# Minibinder substitutions against a Curtobacterium DUF559 protein

This site on the DUF559 domain-containing protein from Curtobacterium mixes exposed aliphatic and aromatic side chains with charged groups and open loop backbone. A binder has to cover the nonpolar surface while compensating any polar groups it cuts off from water. All structures here are modelled, so read every effect on binding as a prediction.

Target sequence: MISHESAVAMLGLPWLGEFPTHVVATDPRRATGQRRAHLQKVGGAGRPIACASVGGLPVTTLVVTGVDVALRASFRTAVVVLDAVLARGVPQDALLAELRSREPRPRASTRARRAIEFADAAADSPGESVARLCWAEAGFPPPVLQQEFRDAAGLIGRVDFWFEDAGVVVEFDGLVKYRDRTMRAGRSPERVVIDEKLREDRLRAHRHVRRVVRVTWPDVEPGGNGPAALEAAGVRRVR

Starting binder, 74 residues: MSDDEAEELFLKVLAKFRPVRIMMAMRGDLYDSEEVEKAREEVISELREARKRLAGFPELASYVDELIQILEAA

Structure prediction before any mutation:
């Protein structure tokens, strides 16, 4: 059955980093892996493996795929994938139960469990998943995700990150929303810029909001300026 | 074409489908719609060529049809 990063693709889940050129499949009858020109088989350790179908193709379920990624991928990639798995309605406890059933080595178990426990269904994009991990690794307190703000004119919108104690809103700006016709929803580029400025002005005028910080992909990469920007805006590290 | 050659052709185009499906899932983050559209068109073309060559293999041809539909529906 199609598994690991190949199942991630078949299920329409996000992925970070280089994508392997070989199709990955799990063979429940094999103890060890096998590699061919366009196929890599991974051993299933003789256990039953839950399977679904995508267009008649056998693919590991969201639960199995999430745990495969948690055990094998980088922590950042695992968080991105697991946030999306939870957003599909998969319970965190189902992922933890699947992880336990594999009886992984203690270090692999600890790392995978940490990724599953860190995952949050409220993350609305891969960039928000990466930024959230960046904040946690920098020692900032956990933000409220997708906080709605309202004023006398009604709903202002949802913000990516709300650091309530500091009164700081943090927005992950992909920049794609200004260039991409589909993301603009029929608006001109000038209209999108105006609408975003008006929304930001209403946020900054809100009685609980002291700062609005915008970050991009470079800011949330390792060594990026995102943590320094949050600290300068008044978010304190809790270590 | 042999069963093995047909299976290998299917695995080859499935391998090319996967990164395009990821680009679709990450549209708005790392890829804009123009990049996604270009990649979709290229891989749909390869899938259609594979579909023709797999005409004698109904199950594999049906899988290729589904991959095309997934790319076109987005």
């Amino acid at each position: 059955m199609i598994s690991h990063e190949s199942a991630v693709a078949m299920l329409g889940l996000p992925w970070l980093g280089e994508f392997p050129t070989h199709v990955v499949a799990t063979d429940p009858r094999r103890a060890t892996g096998q590699r061919r020109a366009h196929l890599q088989k991974v051993g299933g350790a003789g256990r039953p493996i839950a399977c679904a179908s995508v267009g008649g193709l056998p693919v590991t379920t969201l639960v199995v795929t999430g745990v495969d990624v948690a055990l094998r991928a980088s922590f950042r990639t695992a968080v991105v994938v697991l946030d999306a798995v939870l957003a599909r309605g998969v319970p965190q406890d189902a992922l933890l139960a699947e992880l336990r059933s594999r009886e992984p080595r203690p270090r692999a178990s600890t790392r995978a469990r940490r990724a599953i426990e860190f995952a949050d269904a409220a993350a609305d994009s891969p960039g928000e998943s990466v930024a959230r991990l960046c904040w946690a690794e920098a020692g900032f307190p956990p933000p409220v995700l997708q906080q709605e703000f309202r004023d006398a004119a009604g709903l202002i919108g949802r913000v990516d990150f709300w650091f309530e104690d500091a009164g700081v809103v943090v927005e992950f700006d992909g920049l794609v929303k200004y260039r991409d016709r589909t993301m603009r929803a029929g608006r001109s580029p000038e209209r999108v810029v105006i609408d975003e400025k008006l929304r930001e002005d209403r946020l900054r005028a809100h009685r609980h909001v002291r700062r609005v910080v915008r970050v991009t992909w470079p800011d949330v990469e390792p060594g990026g300026n995102g943590p320094a920007a949050l600290e300068a805006a008044g978010v304190r590290r809790v270590r | 074409m042999s069963d093995d050659e047909a299976e290998e052709l299917f695995l080859k185009v499935l391998a090319k489908f996967r990164p395009v499906r990821i680009m679709m899932a990450m549209r708005g983050d790392l890829y804009d719609s123009e990049e996604v559209e270009k990649a979709r068109e290229e891989v749909i073309s390869e899938l259609r060529e594979a579909r023709k060559r797999l005409a004698g293999f109904p199950e594999l041809a049906s899988y290729v049809d589904e991959l095309i539909q997934i790319l076109e529906a987005a």

The binder's helix 1 lies against target A9, M10, W15, F19 and V23. The following loop and the start of helix 2 reach target P126, W217 and D180, while helix 3 meets target G55 to L57. Each mutant alters the binder and is compared with the parent sequence, meaning the best design up to that point.

## 1. I22→W

Binder I22, in helix 1, rests against target V8, A9, W15 and F19. The mutant is predicted to bind more weakly, so isoleucine stays. No reliable pose emerges for the tryptophan variant; the indole may be too bulky, but there are no contacts to confirm this.

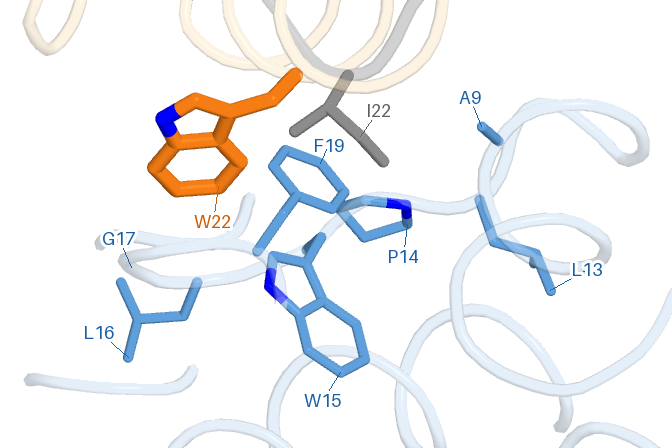
I22→W near target A9, W15 and F19, with the old side chain gray, the new one orange and target residues blue. Only one of the repeated predictions is pictured each time, with dashes for its possible hydrogen bonds; the description keeps to bonds found in a majority of the models.

## 2. R18→V

In helix 1, binder R18 hydrogen-bonds to target S6 and the backbone of P20 and H22, and lies against A9, F19 and V23. With valine, the binder is predicted to bind far more tightly, and this becomes the parent sequence.

V18 touches target S6, A9 and P20 without those hydrogen bonds. Binder E8, A15 and M23 gain contacts with target R36, H22 and F19 respectively, while binder M26 loses target W15. Burying arginine's charge in this largely nonpolar patch probably costs more than its hydrogen bonds repay.

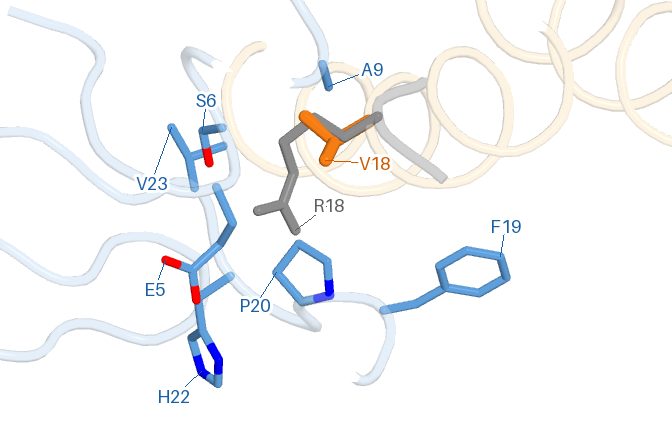
R18→V among target S6, A9, F19 and P20.

## 3. S33→Y

Binder S33 begins helix 2 and hydrogen-bonds to target D180 and T182. Predicted binding is about the same, and serine is kept. The tyrosine lies against target V176 and D180, while binder D32 loses V176. Added packing may simply offset the lost hydrogen bonds.

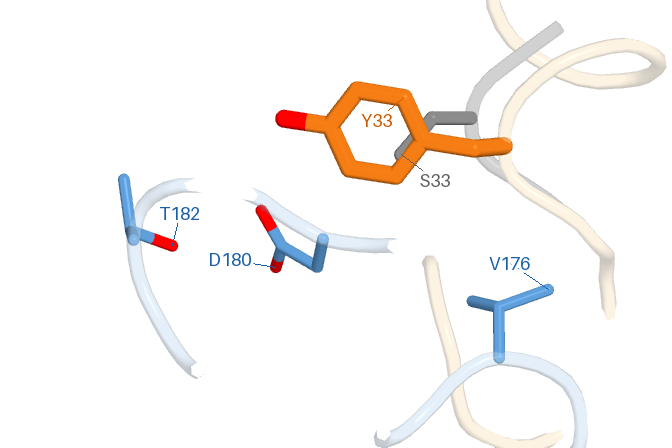
S33→Y beside target V176, D180 and T182.

## 4. E8→W, I22→T and G28→W

On helix 1, binder E8 forms a salt bridge with target R36, and I22 contacts target A9, W15 and F19. Binder loop residue G28 grazes the target around V176 and M183. This mutant is predicted to bind far more weakly and is dropped.

W8 meets target H38, W28 meets target D180, R181 and R184, and T22 retains only target F19. Lost nonpolar contact at position 22 is a plausible cause, as is strain from replacing a loop glycine, but the effects cannot be separated.

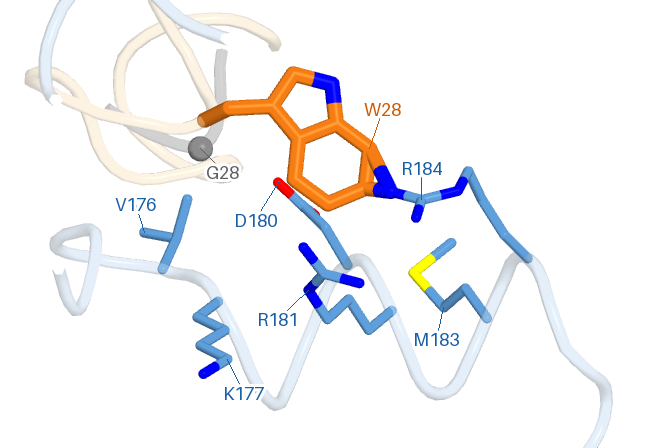
G28→W with target D180, R181 and R184.

## 5. D29→Y and E66→G

Binder loop residue D29 touches target P126 and W217, with hydrogen bonds to W217 and the G127 backbone. In helix 3, E66 rests on target G55. The pair leaves predicted binding essentially unchanged and is not retained. Y29 extends over target S125, F172 and G174 but loses both hydrogen bonds, and G66 scarcely reaches the target. Gains and losses may cancel.

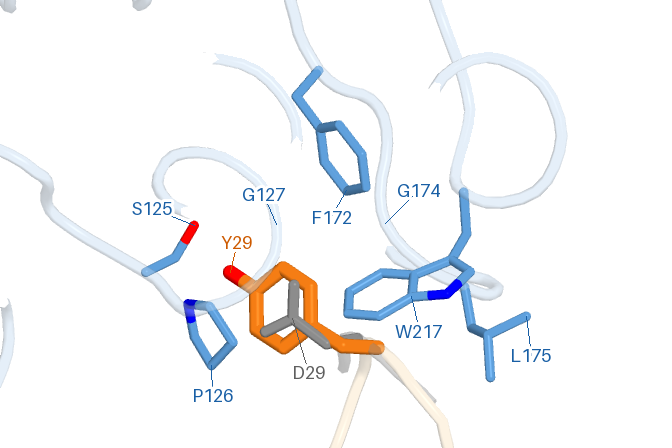
D29→Y near target P126, G127, F172 and W217.

## 6. Y31→F

Binder Y31, in the loop, leans on target F19. The mutant is predicted to bind about as tightly as the parent sequence, which stands. Phenylalanine makes the same contact, suggesting that the hydroxyl contributes little.

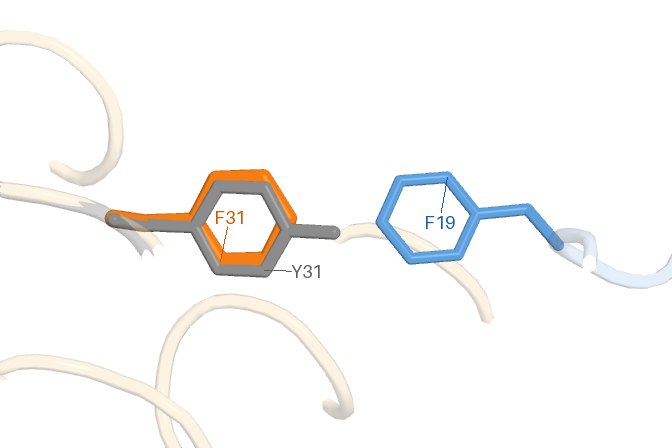
Y31→F next to target F19.

## 7. E8→Q

This substitution neutralizes binder E8, the helix 1 partner of target R36. No appreciable change in binding is predicted, and glutamate remains. Q8 loses the salt bridge and only brushes target R36, A37 and H38. The ion pair seems to be worth little, perhaps because water competes for both charges.

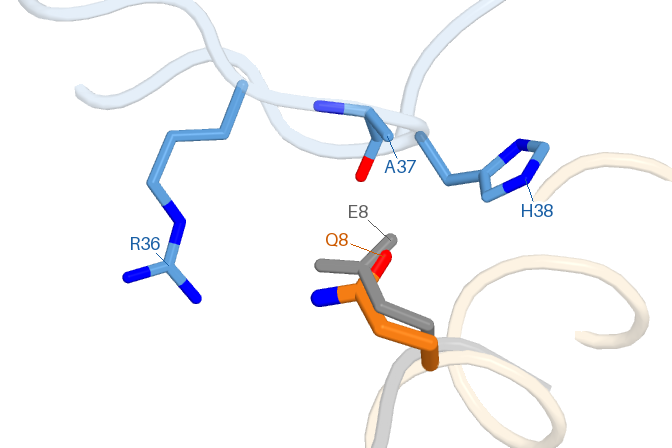
E8→Q facing target R36, A37 and H38.

## 8. D29→E, D32→T and E66→A

In the binder loop, D29 engages target P126, G127 and W217, and D32 touches target V176. Helix 3 residue E66 meets target G55. The triple mutant is predicted to bind more tightly, and all three substitutions carry forward.

Each new residue keeps its predecessor's partners, so the contacts do not explain the gain. Removing two carboxylates near uncharged surface may lower the cost of shedding water, though no single substitution can be credited.

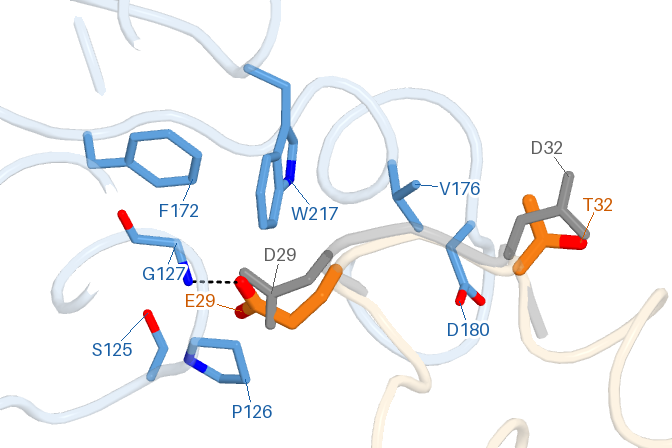
D29→E and D32→T with target P126, G127, V176 and W217.

## 9. L11→Y and V18→L

Both positions are in helix 1, where L11 touches target L39 and V18 touches target S6, A9 and P20. Tighter binding is predicted, making this mutant the parent sequence.

Y11 spans target V23, H38 and L39, and L18 contacts target S6, A9, M10 and F19. Binder R21 gains hydrogen bonds to the backbone of target A9 and M10, while binder M23 and Y31 lose target F19. The larger side chains probably fill the surface better, although their shares are unknown.

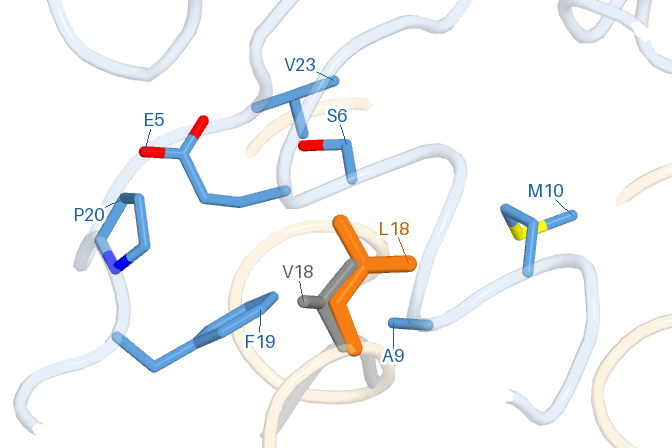
V18→L among target S6, A9, M10 and F19.

## 10. A66→G

Binder A66, in helix 3, sits against target G55. Removing its methyl group makes little difference to predicted binding, and alanine stays. Glycine has almost no contact with the target, which suggests that this small patch matters little.

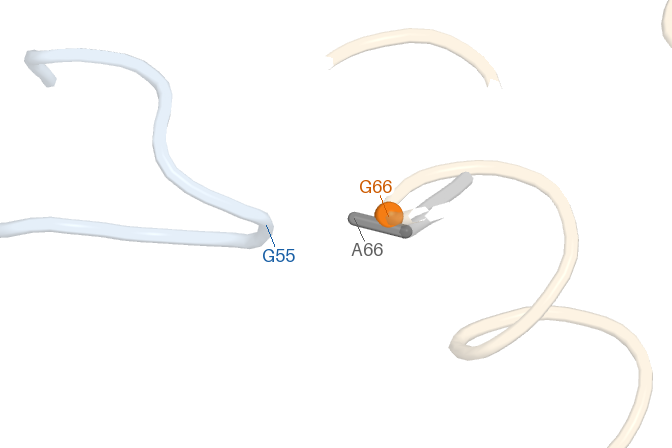
A66→G opposite target G55.

## 11. Y11→G, G28→I and Y63→K

Binder Y11 covers target V23, H38 and L39, loop residue G28 skims target V176 and M183, and helix 3 residue Y63 lies on target G56 and L57. The combination is predicted to bind more weakly and is set aside.

G11 gives up nearly all of tyrosine's contact, K63 keeps only target L57, and I28 meets target V176, D180 and M183. Glycine at position 11 could both leave a gap and loosen the helix, but the other substitutions may also contribute.

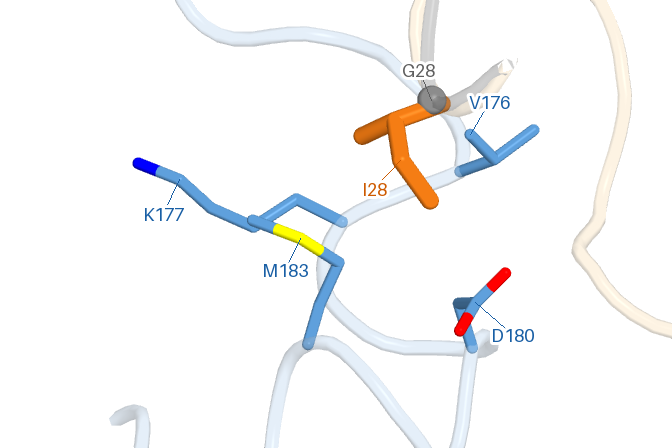
G28→I near target V176, D180 and M183.

## 12. P19→A, E29→Q and R40→K

Binder P19 in helix 1 touches target F19, and loop residue E29 engages target P126, G127 and W217. R40, in helix 2, has no lasting target contact. Predicted affinity holds roughly level, so the parent sequence is kept.

A19 largely withdraws from the target, and K40 stays clear of it. Q29 keeps the hydrogen bonds and adds one to target S125, but loses packing against W217. A negative charge at position 29 appears dispensable.

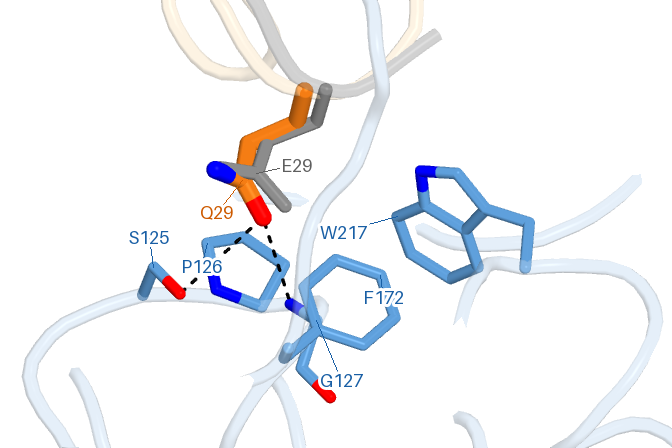
E29→Q beside target S125, P126, G127 and W217.

## 13. S33→N and Y63→L

Binder S33 hydrogen-bonds to target D180, and Y63 covers target G56 and L57. The mutant is predicted to bind much like the parent sequence and is not adopted. N33 loses the hydrogen bonds, L63 preserves both contacts, and binder L14 gains target L57. Leucine seems an adequate stand-in for the ring.

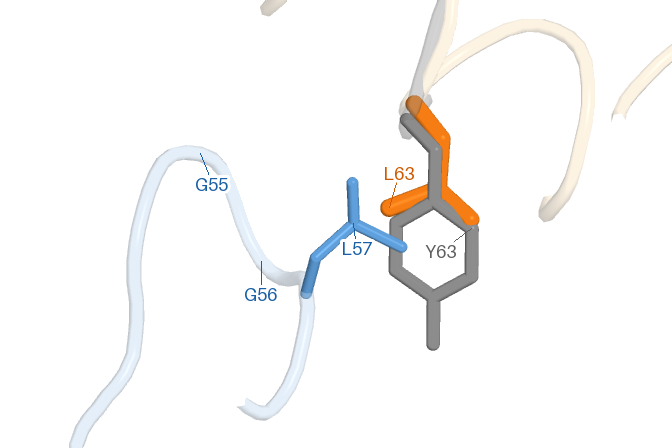
Y63→L against target G55, G56 and L57.

## 14. E29→Y and S33→N

Binder E29 hydrogen-bonds to target G127 and W217, as S33 does to target D180. Computed binding hardly moves, and neither substitution is kept. Y29 spreads across target S125 to G127, F172 and W217 and hydrogen-bonds to S125, while N33 makes only glancing contact. Binder G28 gains a backbone hydrogen bond with target L175. The loop apparently has several comparable ways to sit.

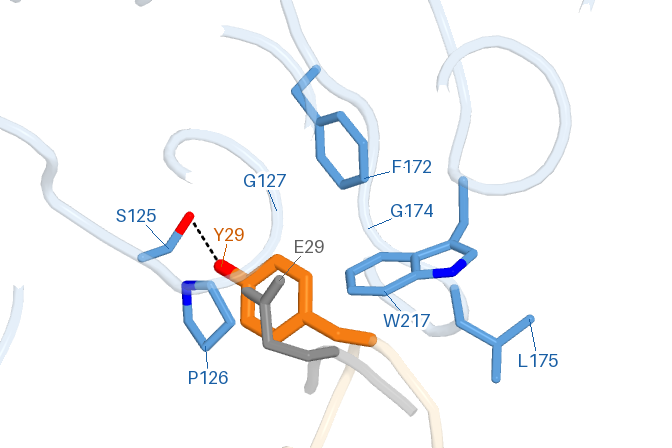
E29→Y with target S125, P126, F172 and W217.

## 15. K12→S, A15→H and I22→W

Along helix 1, K12 touches target H38, A15 touches target H22, and I22 contacts target A9, W15 and F19. Binding is predicted to weaken, leaving the parent sequence in place.

S12 keeps its partner, and binder H15 meets target T21 and H38. W22 adds target E5 and P20, but binder L18 loses target F19. An indole crowding its neighbour would fit the result for I22→W alone, though this mutant does not isolate it.

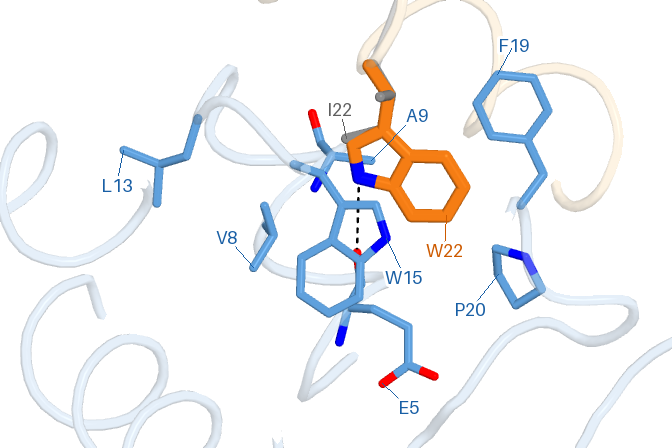
I22→W among target E5, A9, W15, F19 and P20.

## 16. A25→T, L30→Y and Y63→L

Binder A25, in helix 1, only just reaches target G12, L13 and P14. Loop residue L30 rests on target W217, and Y63 on target G56 and L57. The prediction is for similar binding, and the parent sequence stands.

T25 settles against its three neighbours, while Y30 and L63 keep the existing partners. Binder R21 loses its hydrogen bond to target M10, possibly offsetting the extra packing.

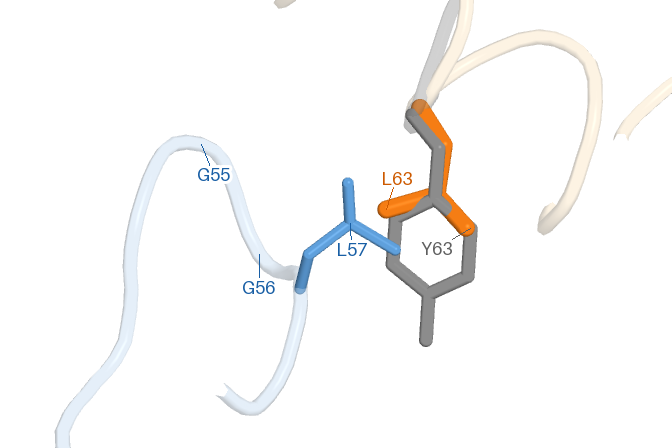
Y63→L alongside target G55, G56 and L57.

## What the predictions favor

The best design is mutant 9, which is predicted to bind far more tightly than the start. It carries L11→Y, R18→L (by way of valine), D29→E, D32→T and E66→A.

Final sequence: MSDDEAEELFYKVLAKFLPVRIMMAMRGELYTSEEVEKAREEVISELREARKRLAGFPELASYVDALIQILEAA

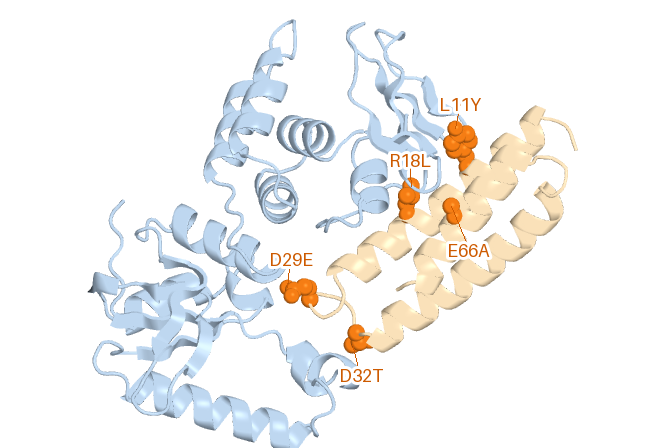
The final complex, with the target pale blue, the binder pale orange and side chains that differ from the start as orange spheres.

The predictions favor a closely fitted nonpolar face on binder helix 1. Position 18 gives the clearest lesson, preferring an aliphatic side chain to arginine beside target S6 and A9. Isoleucine suits position 22, against target A9, W15 and F19. Tyrosine at 11, over target V23, H38 and L39, is favored together with leucine at 18.

Elsewhere the models are more permissive. Binder positions 29 and 30 cover target P126 and W217 and accept several side chains, while tyrosine or leucine at 63 covers target L57. E29, T32 and A66 are favored as a set, whereas the salt bridge at 8 and the hydrogen bonds at 33 appear expendable.

The predictions argue against arginine at 18 and tryptophan at 22. On the less direct evidence of combined substitutions, they also discourage threonine at 22, glycine at 11, lysine at 63 and bulky replacements for binder G28.